The target was the sensor histidine kinase RcsC from Burkholderiaceae, possibly a single domain of it: MKVLLVDDYSATTDLLADVACSMGHAVTKAYCGADALVAAGGDGAFDFILVDIGLPDINGHELCLRLRASEKYASRRIFSMTAYDDVRERFDMSCFDGQLVKPLSLEQFESLLSD

The starting binder was a nanobody (VHH), numbered here sequentially along its chain, as is the target: QVQLQESGGGLVQAGSSLRLACAATGSGLDILNMGWYRQAPGKQRGMVAIIADDGRTEYADSVKGRFTISRDNAKNTVYLQMNSLKPEDTATYYCHAFILHEYGGGLIALNYWGQGTQVTVSS

The site had two main parts. The binder's CDR1 and CDR2 gathered around the target's Arg88, at the end of a helix, and Phe91 in the following loop. CDR3 paired its backbone with the target strand running from Gln99 to Val101, then reached the helix carrying Gln108, Ser111 and Leu112.

All structures and binding outcomes were computed, and none was measured. Each mutant was made from, and compared with, the best design so far, called the working design. Substitutions always refer to the binder.

## Mutant 1: positions 103, 107 and 111

The mutant with phenylalanine in place of Tyr103, glutamine in place of Leu107 and aspartate in place of Asn111 was predicted to bind far less tightly than the starting design. It could not be placed reliably on the target. Tyr103 had hydrogen-bonded to the target's Ser111, Leu112 and Asp115, Leu107 had rested against its Tyr84 and Val101, and Asn111 had bonded to its Phe96 backbone. Removing a hydroxyl, making a hydrophobic contact polar or losing an amide donor could each have hurt.

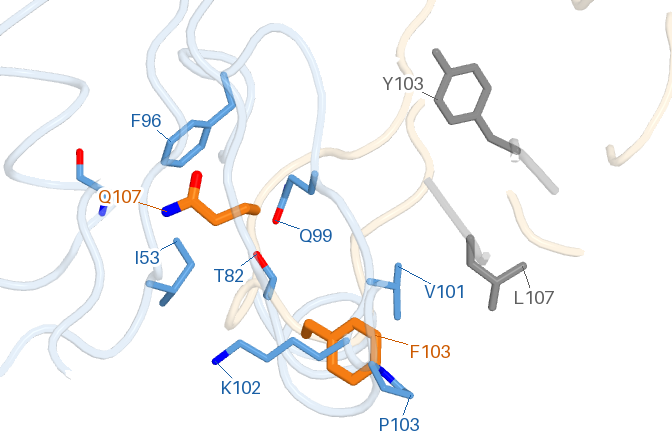
Gln107 and Phe103, laid onto the earlier pose near the target's Gln99, Val101 and Pro103, with old side chains gray, new ones orange and target residues blue. Each close-up shows one of several predicted models, with close polar atoms joined by dashes; the text goes by what most predictions agree on, which may be fewer bonds.

## Mutant 2: positions 53, 106 and 107

With glycine in place of Asp53, isoleucine in place of Gly106 and methionine in place of Leu107, the binder appeared in the model to fall far short of the working design. No dependable binding geometry emerged. Glycine could not keep Asp53's salt bridge to the target's Arg88, and the CDR3 substitutions reshaped the segment beside its Val101. Their effects could not be separated.

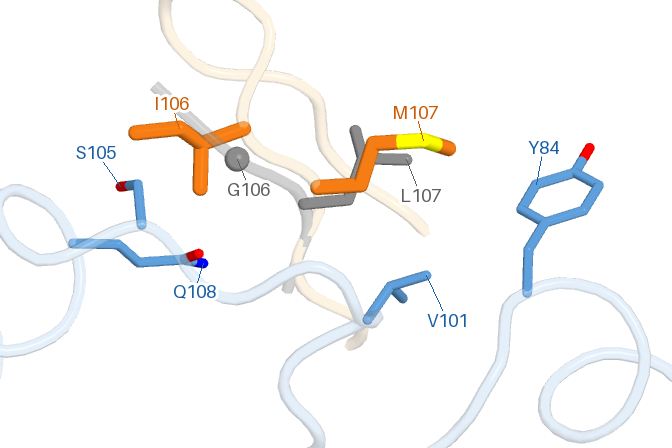
Met107 and Ile106 with the target's Tyr84, Val101, Ser105 and Gln108.

## Mutant 3: position 56

With glutamine introduced in place of Arg56, predicted affinity fell. This CDR2 arginine had hydrogen-bonded to the backbone of the target's Arg88 and Glu89 and lain against Phe91. Glutamine only touched the target's Arg90, and the binder's Asn33 also came away from Phe91. A shorter, neutral side chain probably could not cover this loop as well.

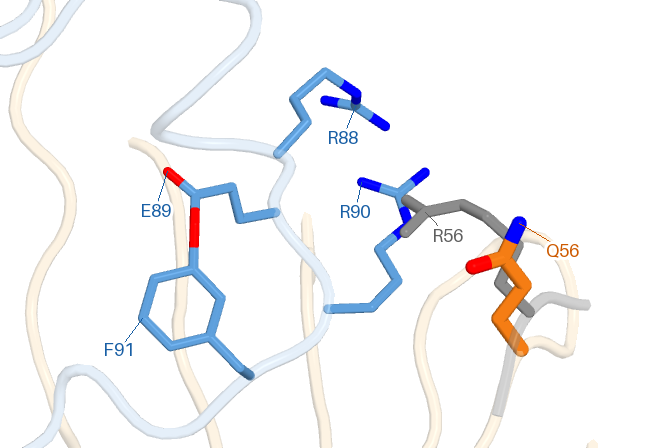
Gln56 with the target's Arg88, Glu89, Arg90 and Phe91.

## Mutant 4: positions 52 and 102

The mutant with lysine in place of Ala52 and aspartate in place of Glu102 was expected to bind more tightly, and it became the working design. In CDR2, alanine had simply touched the target's Phe91. Lysine kept that contact, lay along Glu89 and hydrogen-bonded to the backbone of Arg88 and Arg90, as suits a positive charge near the carbonyls at a helix end. The binder's Arg56 gave up its backbone bonds, while Asn33 traded packing on the target's Phe91 for a bond to its backbone. Position 102 made no lasting contact either way, so lysine was the likelier contributor, though it was not tested alone.

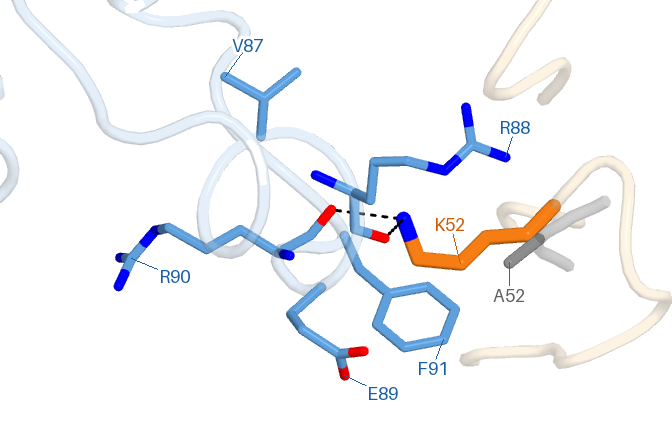
Lys52 with the target's residues from Val87 to Phe91.

## Mutant 5: positions 103 and 108

With tryptophan in place of Tyr103 and alanine in place of Ile108, the binder was predicted to underperform the working design. Tryptophan covered the same target residues as tyrosine: Gln108, Ser111 and Leu112. Alanine lost isoleucine's packing against the target's Phe79 and Leu100. That loss was the visible difference, but the pairing left the cause open.

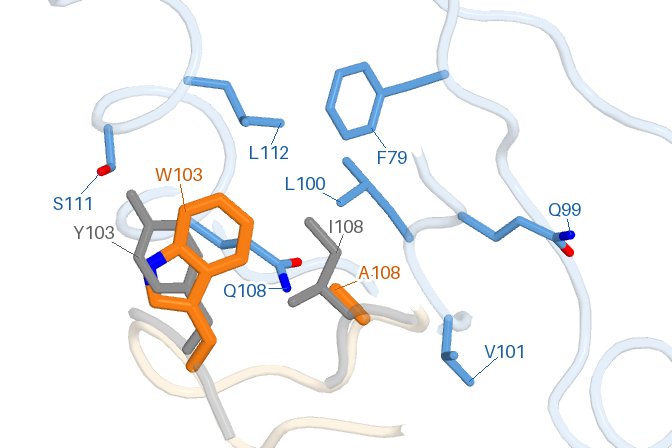
Trp103 and Ala108 with the target's Phe79, Leu100, Gln108, Ser111 and Leu112.

## Mutant 6: position 106

With histidine in place of Gly106, computed affinity fell sharply. Glycine had only grazed the target's Ser105 and Gln108. Histidine engaged both and bonded to the target's Pro103 backbone, but the binder's Tyr103 lost the target's Ser111 and Leu112, and Gly104 lost its bond to Ser105. A side chain here seemed to displace the tip of CDR3.

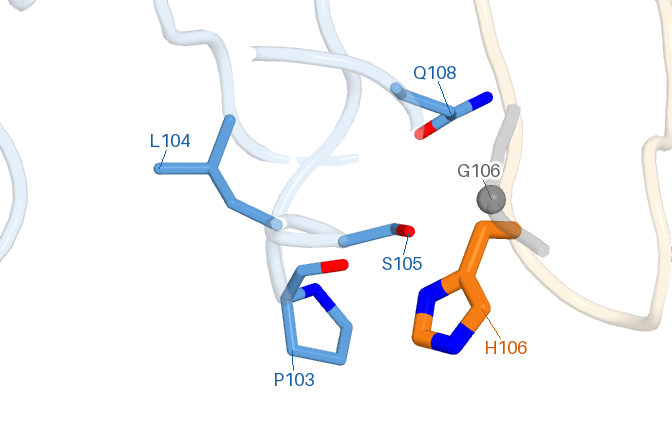
His106 with the target's Pro103, Ser105 and Gln108.

## Mutant 7: position 109

The mutant with asparagine in place of Ala109 was predicted to bind far less tightly, and its position on the target became uncertain. Alanine had paired backbone to backbone with the target's Gln99. Asparagine can form the same bond, so its larger, polar side chain perhaps did not fit where the chains ran close together.

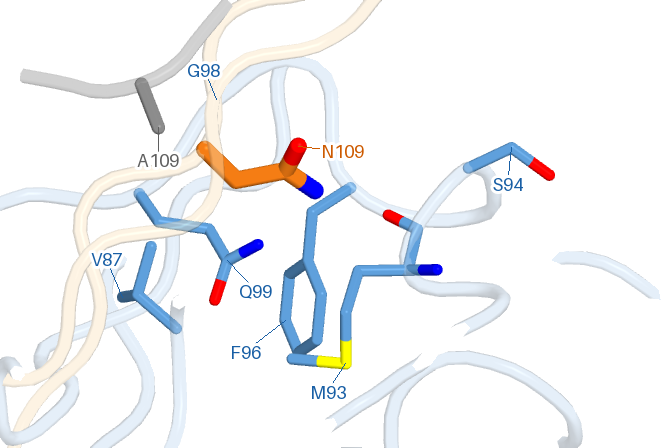
Asn109, laid onto the earlier pose, with the target's Val87, Phe96, Gly98 and Gln99.

## Mutant 8: position 100

With glutamate in place of Leu100, the modelled binder appeared far weaker than the working design, and no convincing complex formed. This CDR3 leucine had only brushed the target's Tyr84 and Val101, so lost contacts explained little. A charge may have been costly beside that hydrophobic patch, or leucine may have supported the loop's shape.

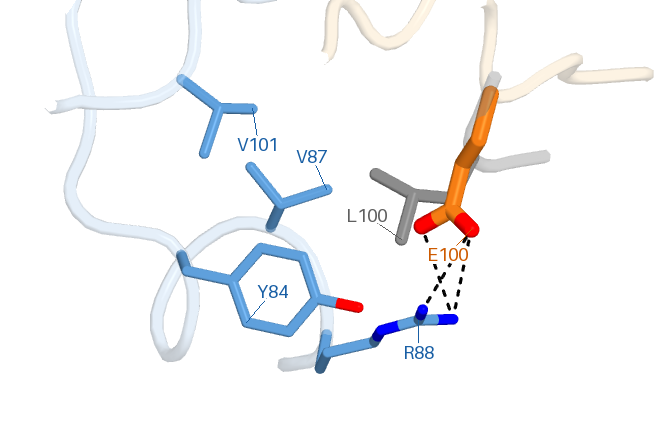
Glu100 with the target's Tyr84, Val87, Arg88 and Val101.

## Mutant 9: positions 101 and 108

With phenylalanine in place of His101 and alanine in place of Ile108, predicted affinity dropped. Neither residue at 101 held a steady contact with the target. Alanine again gave up the packing on the target's Phe79 and Leu100. Both this mutant and mutant 5 carried Ala108, which cast suspicion on it in this background without isolating it.

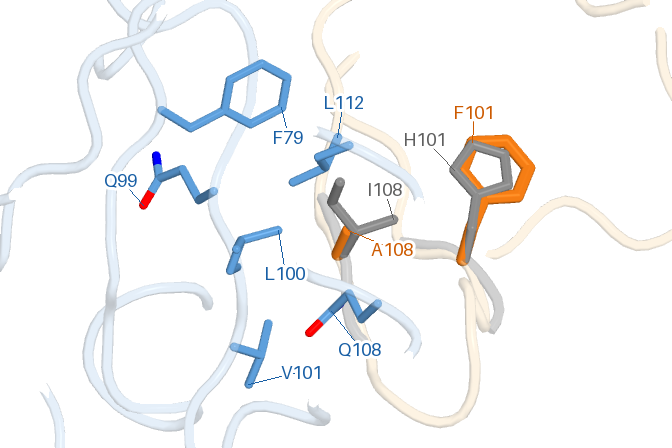
Ala108 and Phe101 with the target's Phe79, Leu100, Val101 and Leu112.

## Mutant 10: positions 58, 103 and 108

The mutant with isoleucine in place of Glu58, tryptophan in place of Tyr103 and alanine in place of Ile108 was expected to bind far less tightly. The model found no trustworthy placement for it. It differed from mutant 5 only at position 58 in CDR2, which pointed to that substitution for the further decline. Glutamate had lain against the target's Phe91, where a branched, nonpolar side chain may have fitted poorly.

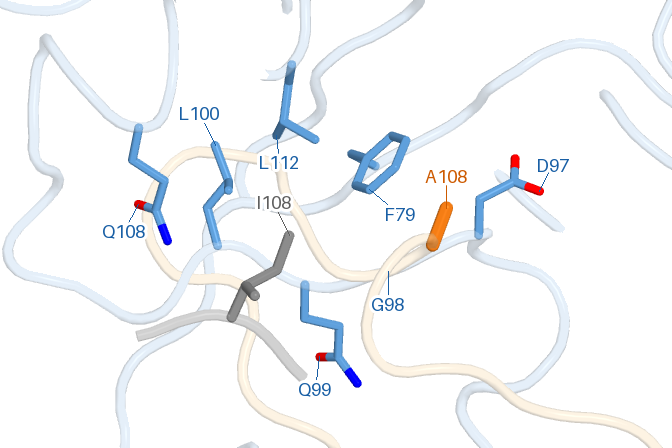
Ala108, laid onto the earlier pose, with the target's Phe79, Gln99, Leu100 and Leu112.

## Mutant 11: position 106

With aspartate in place of Gly106, the binder was predicted to trail the working design. Aspartate hydrogen-bonded to the target's Ser105 and touched Gln108, and the binder's Leu32 and Asn33 gained contacts elsewhere. However, Tyr103 lost its packing against the target helix altogether. As with histidine, new local contacts apparently did not repay the disturbance to the loop tip.

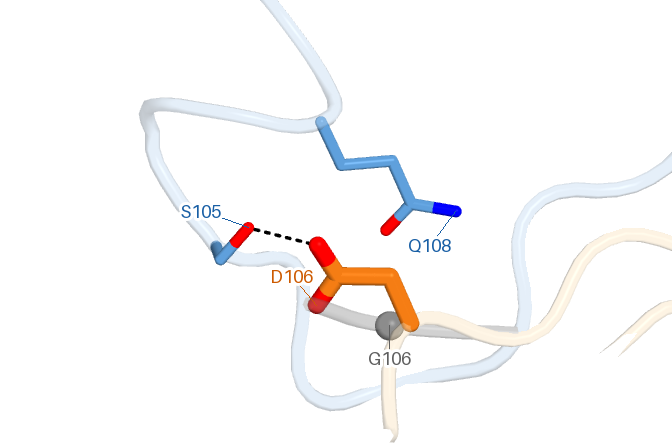
Asp106 with the target's Ser105 and Gln108.

## Mutant 12: positions 33, 107 and 111

With tyrosine in place of Asn33, valine in place of Leu107 and leucine in place of Asn111, computed affinity fell steeply. The binding arrangement could not be resolved. The asparagines had bonded to the target backbone, Asn33 at Phe91 and Asn111 at Phe96, and neither replacement offered an amide. Valine also shortened the side chain lying against the target's Val101. Any of these could have mattered.

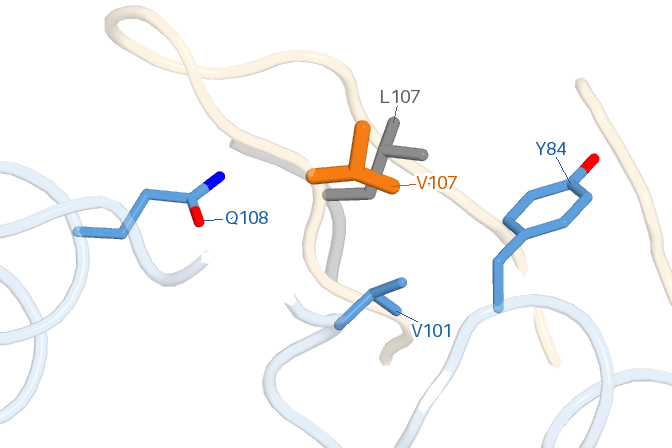
Val107 with the target's Tyr84, Val101 and Gln108.

## Mutant 13: position 104

The mutant with asparagine in place of Gly104 was predicted to bind about as well as the working design and was not kept. It retained the backbone bond to the target's Ser105, exchanged the one to Gln108 for packing against Glu107 and Gln108, and bonded to Ser111. This CDR3 position seemed to have room for a polar side chain, without net benefit.

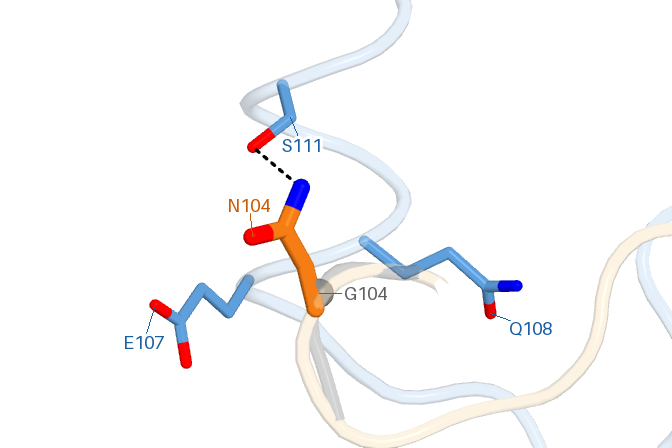
Asn104 with the target's Glu107, Gln108 and Ser111.

## Mutant 14: positions 53, 107 and 108

With asparagine in place of Asp53, methionine in place of Leu107 and alanine in place of Ile108, the binder appeared in the model to lag far behind the working design. Its placement was unreliable. Asparagine removed the charge that had paired with the target's Arg88, while the other substitutions altered packing on its strand. Like mutant 2, it combined loss of Asp53 with Met107, so neither could be singled out.

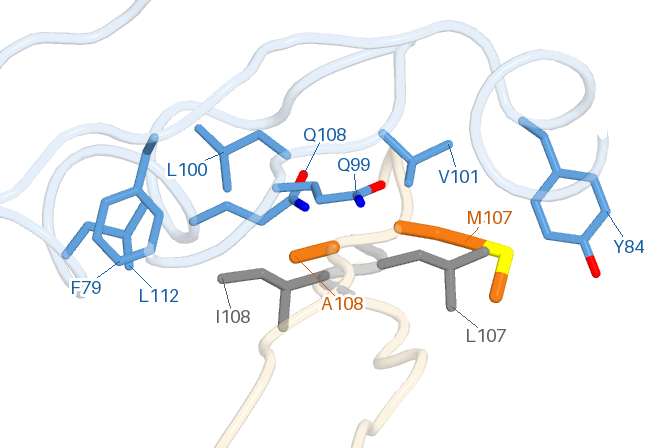
Met107 and Ala108 with the target's Phe79, Tyr84, Leu100 and Val101.

## Mutant 15: positions 58 and 108

With isoleucine in place of Glu58 and alanine in place of Ile108, predicted affinity fell heavily. Again there was no credible complex to inspect. The original residues had met the target's Phe91 and its Phe79 and Leu100, respectively. This was mutant 10 with Tyr103 retained, so that large loss had not required tryptophan.

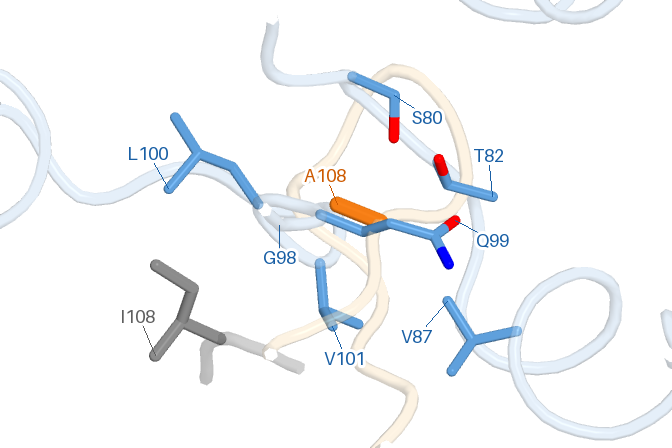
Ala108, laid onto the earlier pose, with the target's Gly98, Gln99, Leu100 and Val101.

## Mutant 16: positions 98, 101 and 103

The mutant with serine in place of Phe98, phenylalanine in place of His101 and tryptophan in place of Tyr103 was expected to bind more tightly, and all three substitutions were carried forward. Serine gave up phenylalanine's packing on the target's Val87 and Gln99, and position 101 remained out of steady contact. Tryptophan kept the helix contacts and added a backbone bond to the target's Gln108. Elsewhere, the binder's Asp30 formed a salt bridge with the target's Arg88, His96 reached its Ser94, and Asn111 bonded to its Met93 backbone.

Removing bulk at 98 may have let the binder settle differently. Phe101 and Trp103 had each appeared in weaker-ranked mutants, though always with Ala108, so the credit could not be assigned.

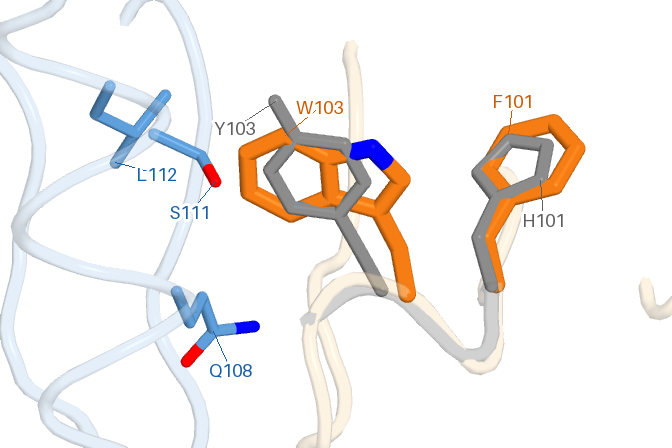
Trp103 and Phe101 with the target's Gln108, Ser111 and Leu112.

## Mutant 17: positions 58 and 108

With arginine in place of Glu58 and threonine in place of Ile108, the binder was predicted to match the working design, which stayed unchanged. Arginine still lay against the target's Phe91, suggesting that a long, flexible side chain mattered more there than the sign of its charge. Threonine kept the target's Leu100 and bonded to Gln108, but lost Phe79 and Leu112. The binder's Leu110 took over the Phe79 contact, while Trp103 lost part of its hold on the helix.

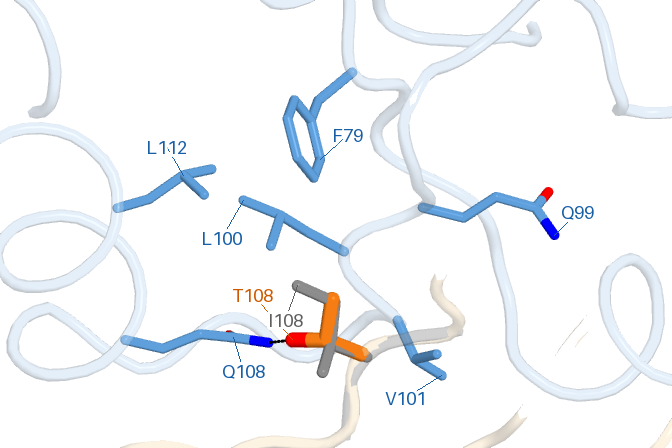
Thr108 with the target's Phe79, Leu100, Gln108 and Leu112.

## Mutant 18: positions 32 and 56

With alanine in place of Leu32 and asparagine in place of Arg56, computed affinity dropped sharply. In CDR1, leucine had rested on the target's Arg88, which alanine scarcely reached. Arg56 had by now formed a salt bridge with the target's Glu89 besides covering Phe91, whereas asparagine only skimmed that ring. The binder's Asn33 and Lys52 also lost bonds to the loop's backbone. Shortening both side chains probably loosened this whole region, consistent with mutant 3.

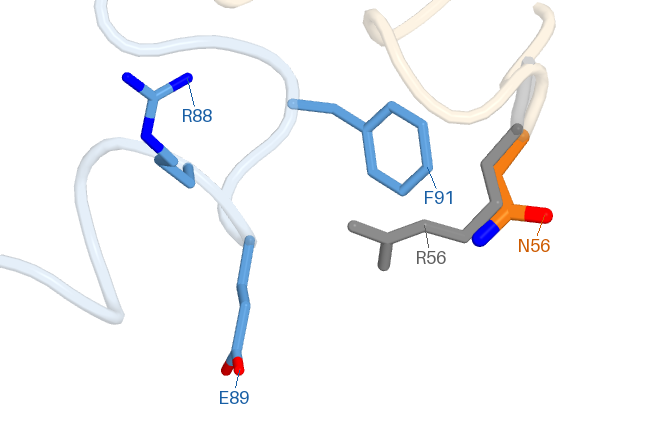
Asn56 with the target's Arg88, Glu89 and Phe91.

## Mutant 19: position 108

The mutant with alanine in place of Ile108 was predicted to bind more tightly and became the working design. Alanine kept the contact with the target's Leu100 but lost Phe79 and Leu112. The binder's Asp30 salt bridge disappeared, as did the backbone bonds from Trp103 and Gly104 to the target's Gln108. The contacts did not explain the gain. Earlier Ala108 mutants had all retained Phe98 and carried other substitutions, so its effect may have depended on the rest of CDR3.

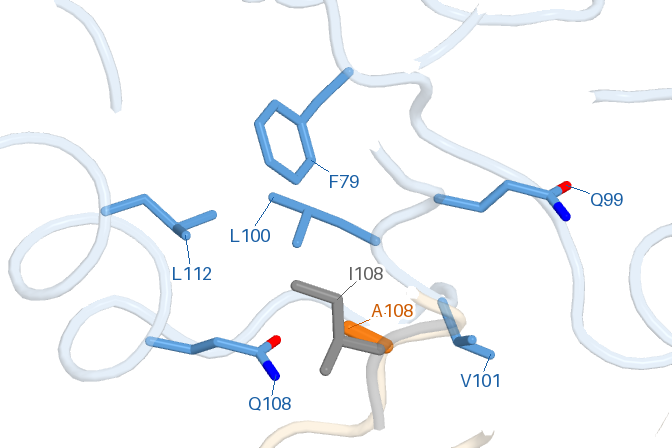
Ala108 with the target's Phe79, Leu100, Gln108 and Leu112.

## The final design

Mutant 19 was the best design overall, with a confidently modelled interface and far stronger predicted binding than the start. It carried Lys52, Ser98, Phe101, Asp102, Trp103 and Ala108.

Its sequence was: QVQLQESGGGLVQAGSSLRLACAATGSGLDILNMGWYRQAPGKQRGMVAIIKDDGRTEYADSVKGRFTISRDNAKNTVYLQMNSLKPEDTATYYCHASILFDWGGGLAALNYWGQGTQVTVSS

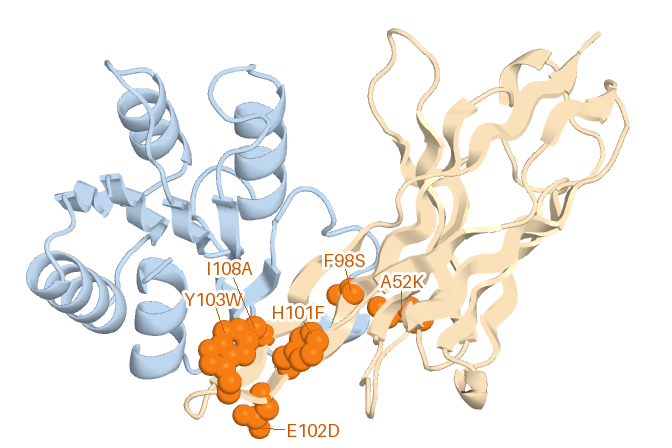
The final complex, with the target pale blue, the binder pale orange and the side chains changed from the start as orange spheres.

## What the target wanted

Around the target's Arg88 to Phe91, the predictions favored long, positive side chains at binder positions 52 and 56, able to reach backbone carbonyls or Glu89 while lying against Phe91. The best design also kept Asp53 and Leu32 against the target's Arg88, and amides at 33 and 111 for bonding to its backbone, although none of these was tested alone. Position 58 accepted glutamate or, alongside Thr108, arginine.

Along the target's Gln99 to Val101 strand, the predictions favored preserving the backbone pairing, with leucine at binder position 107 and alanine at 109. Alanine at 108 was favored once Ser98, Phe101 and Trp103 were present. Against the target's Gln108 and Leu112, the better designs held an aromatic ring at 103, with glycine at 106 apparently letting it stay seated.

The predictions argued against shortening and neutralizing Arg56, putting isoleucine at 58, introducing a negative charge at 100, adding a side chain at 106 or enlarging Ala109. Extra contacts were no advantage when they came at the expense of the aromatic ring's seat on the target helix.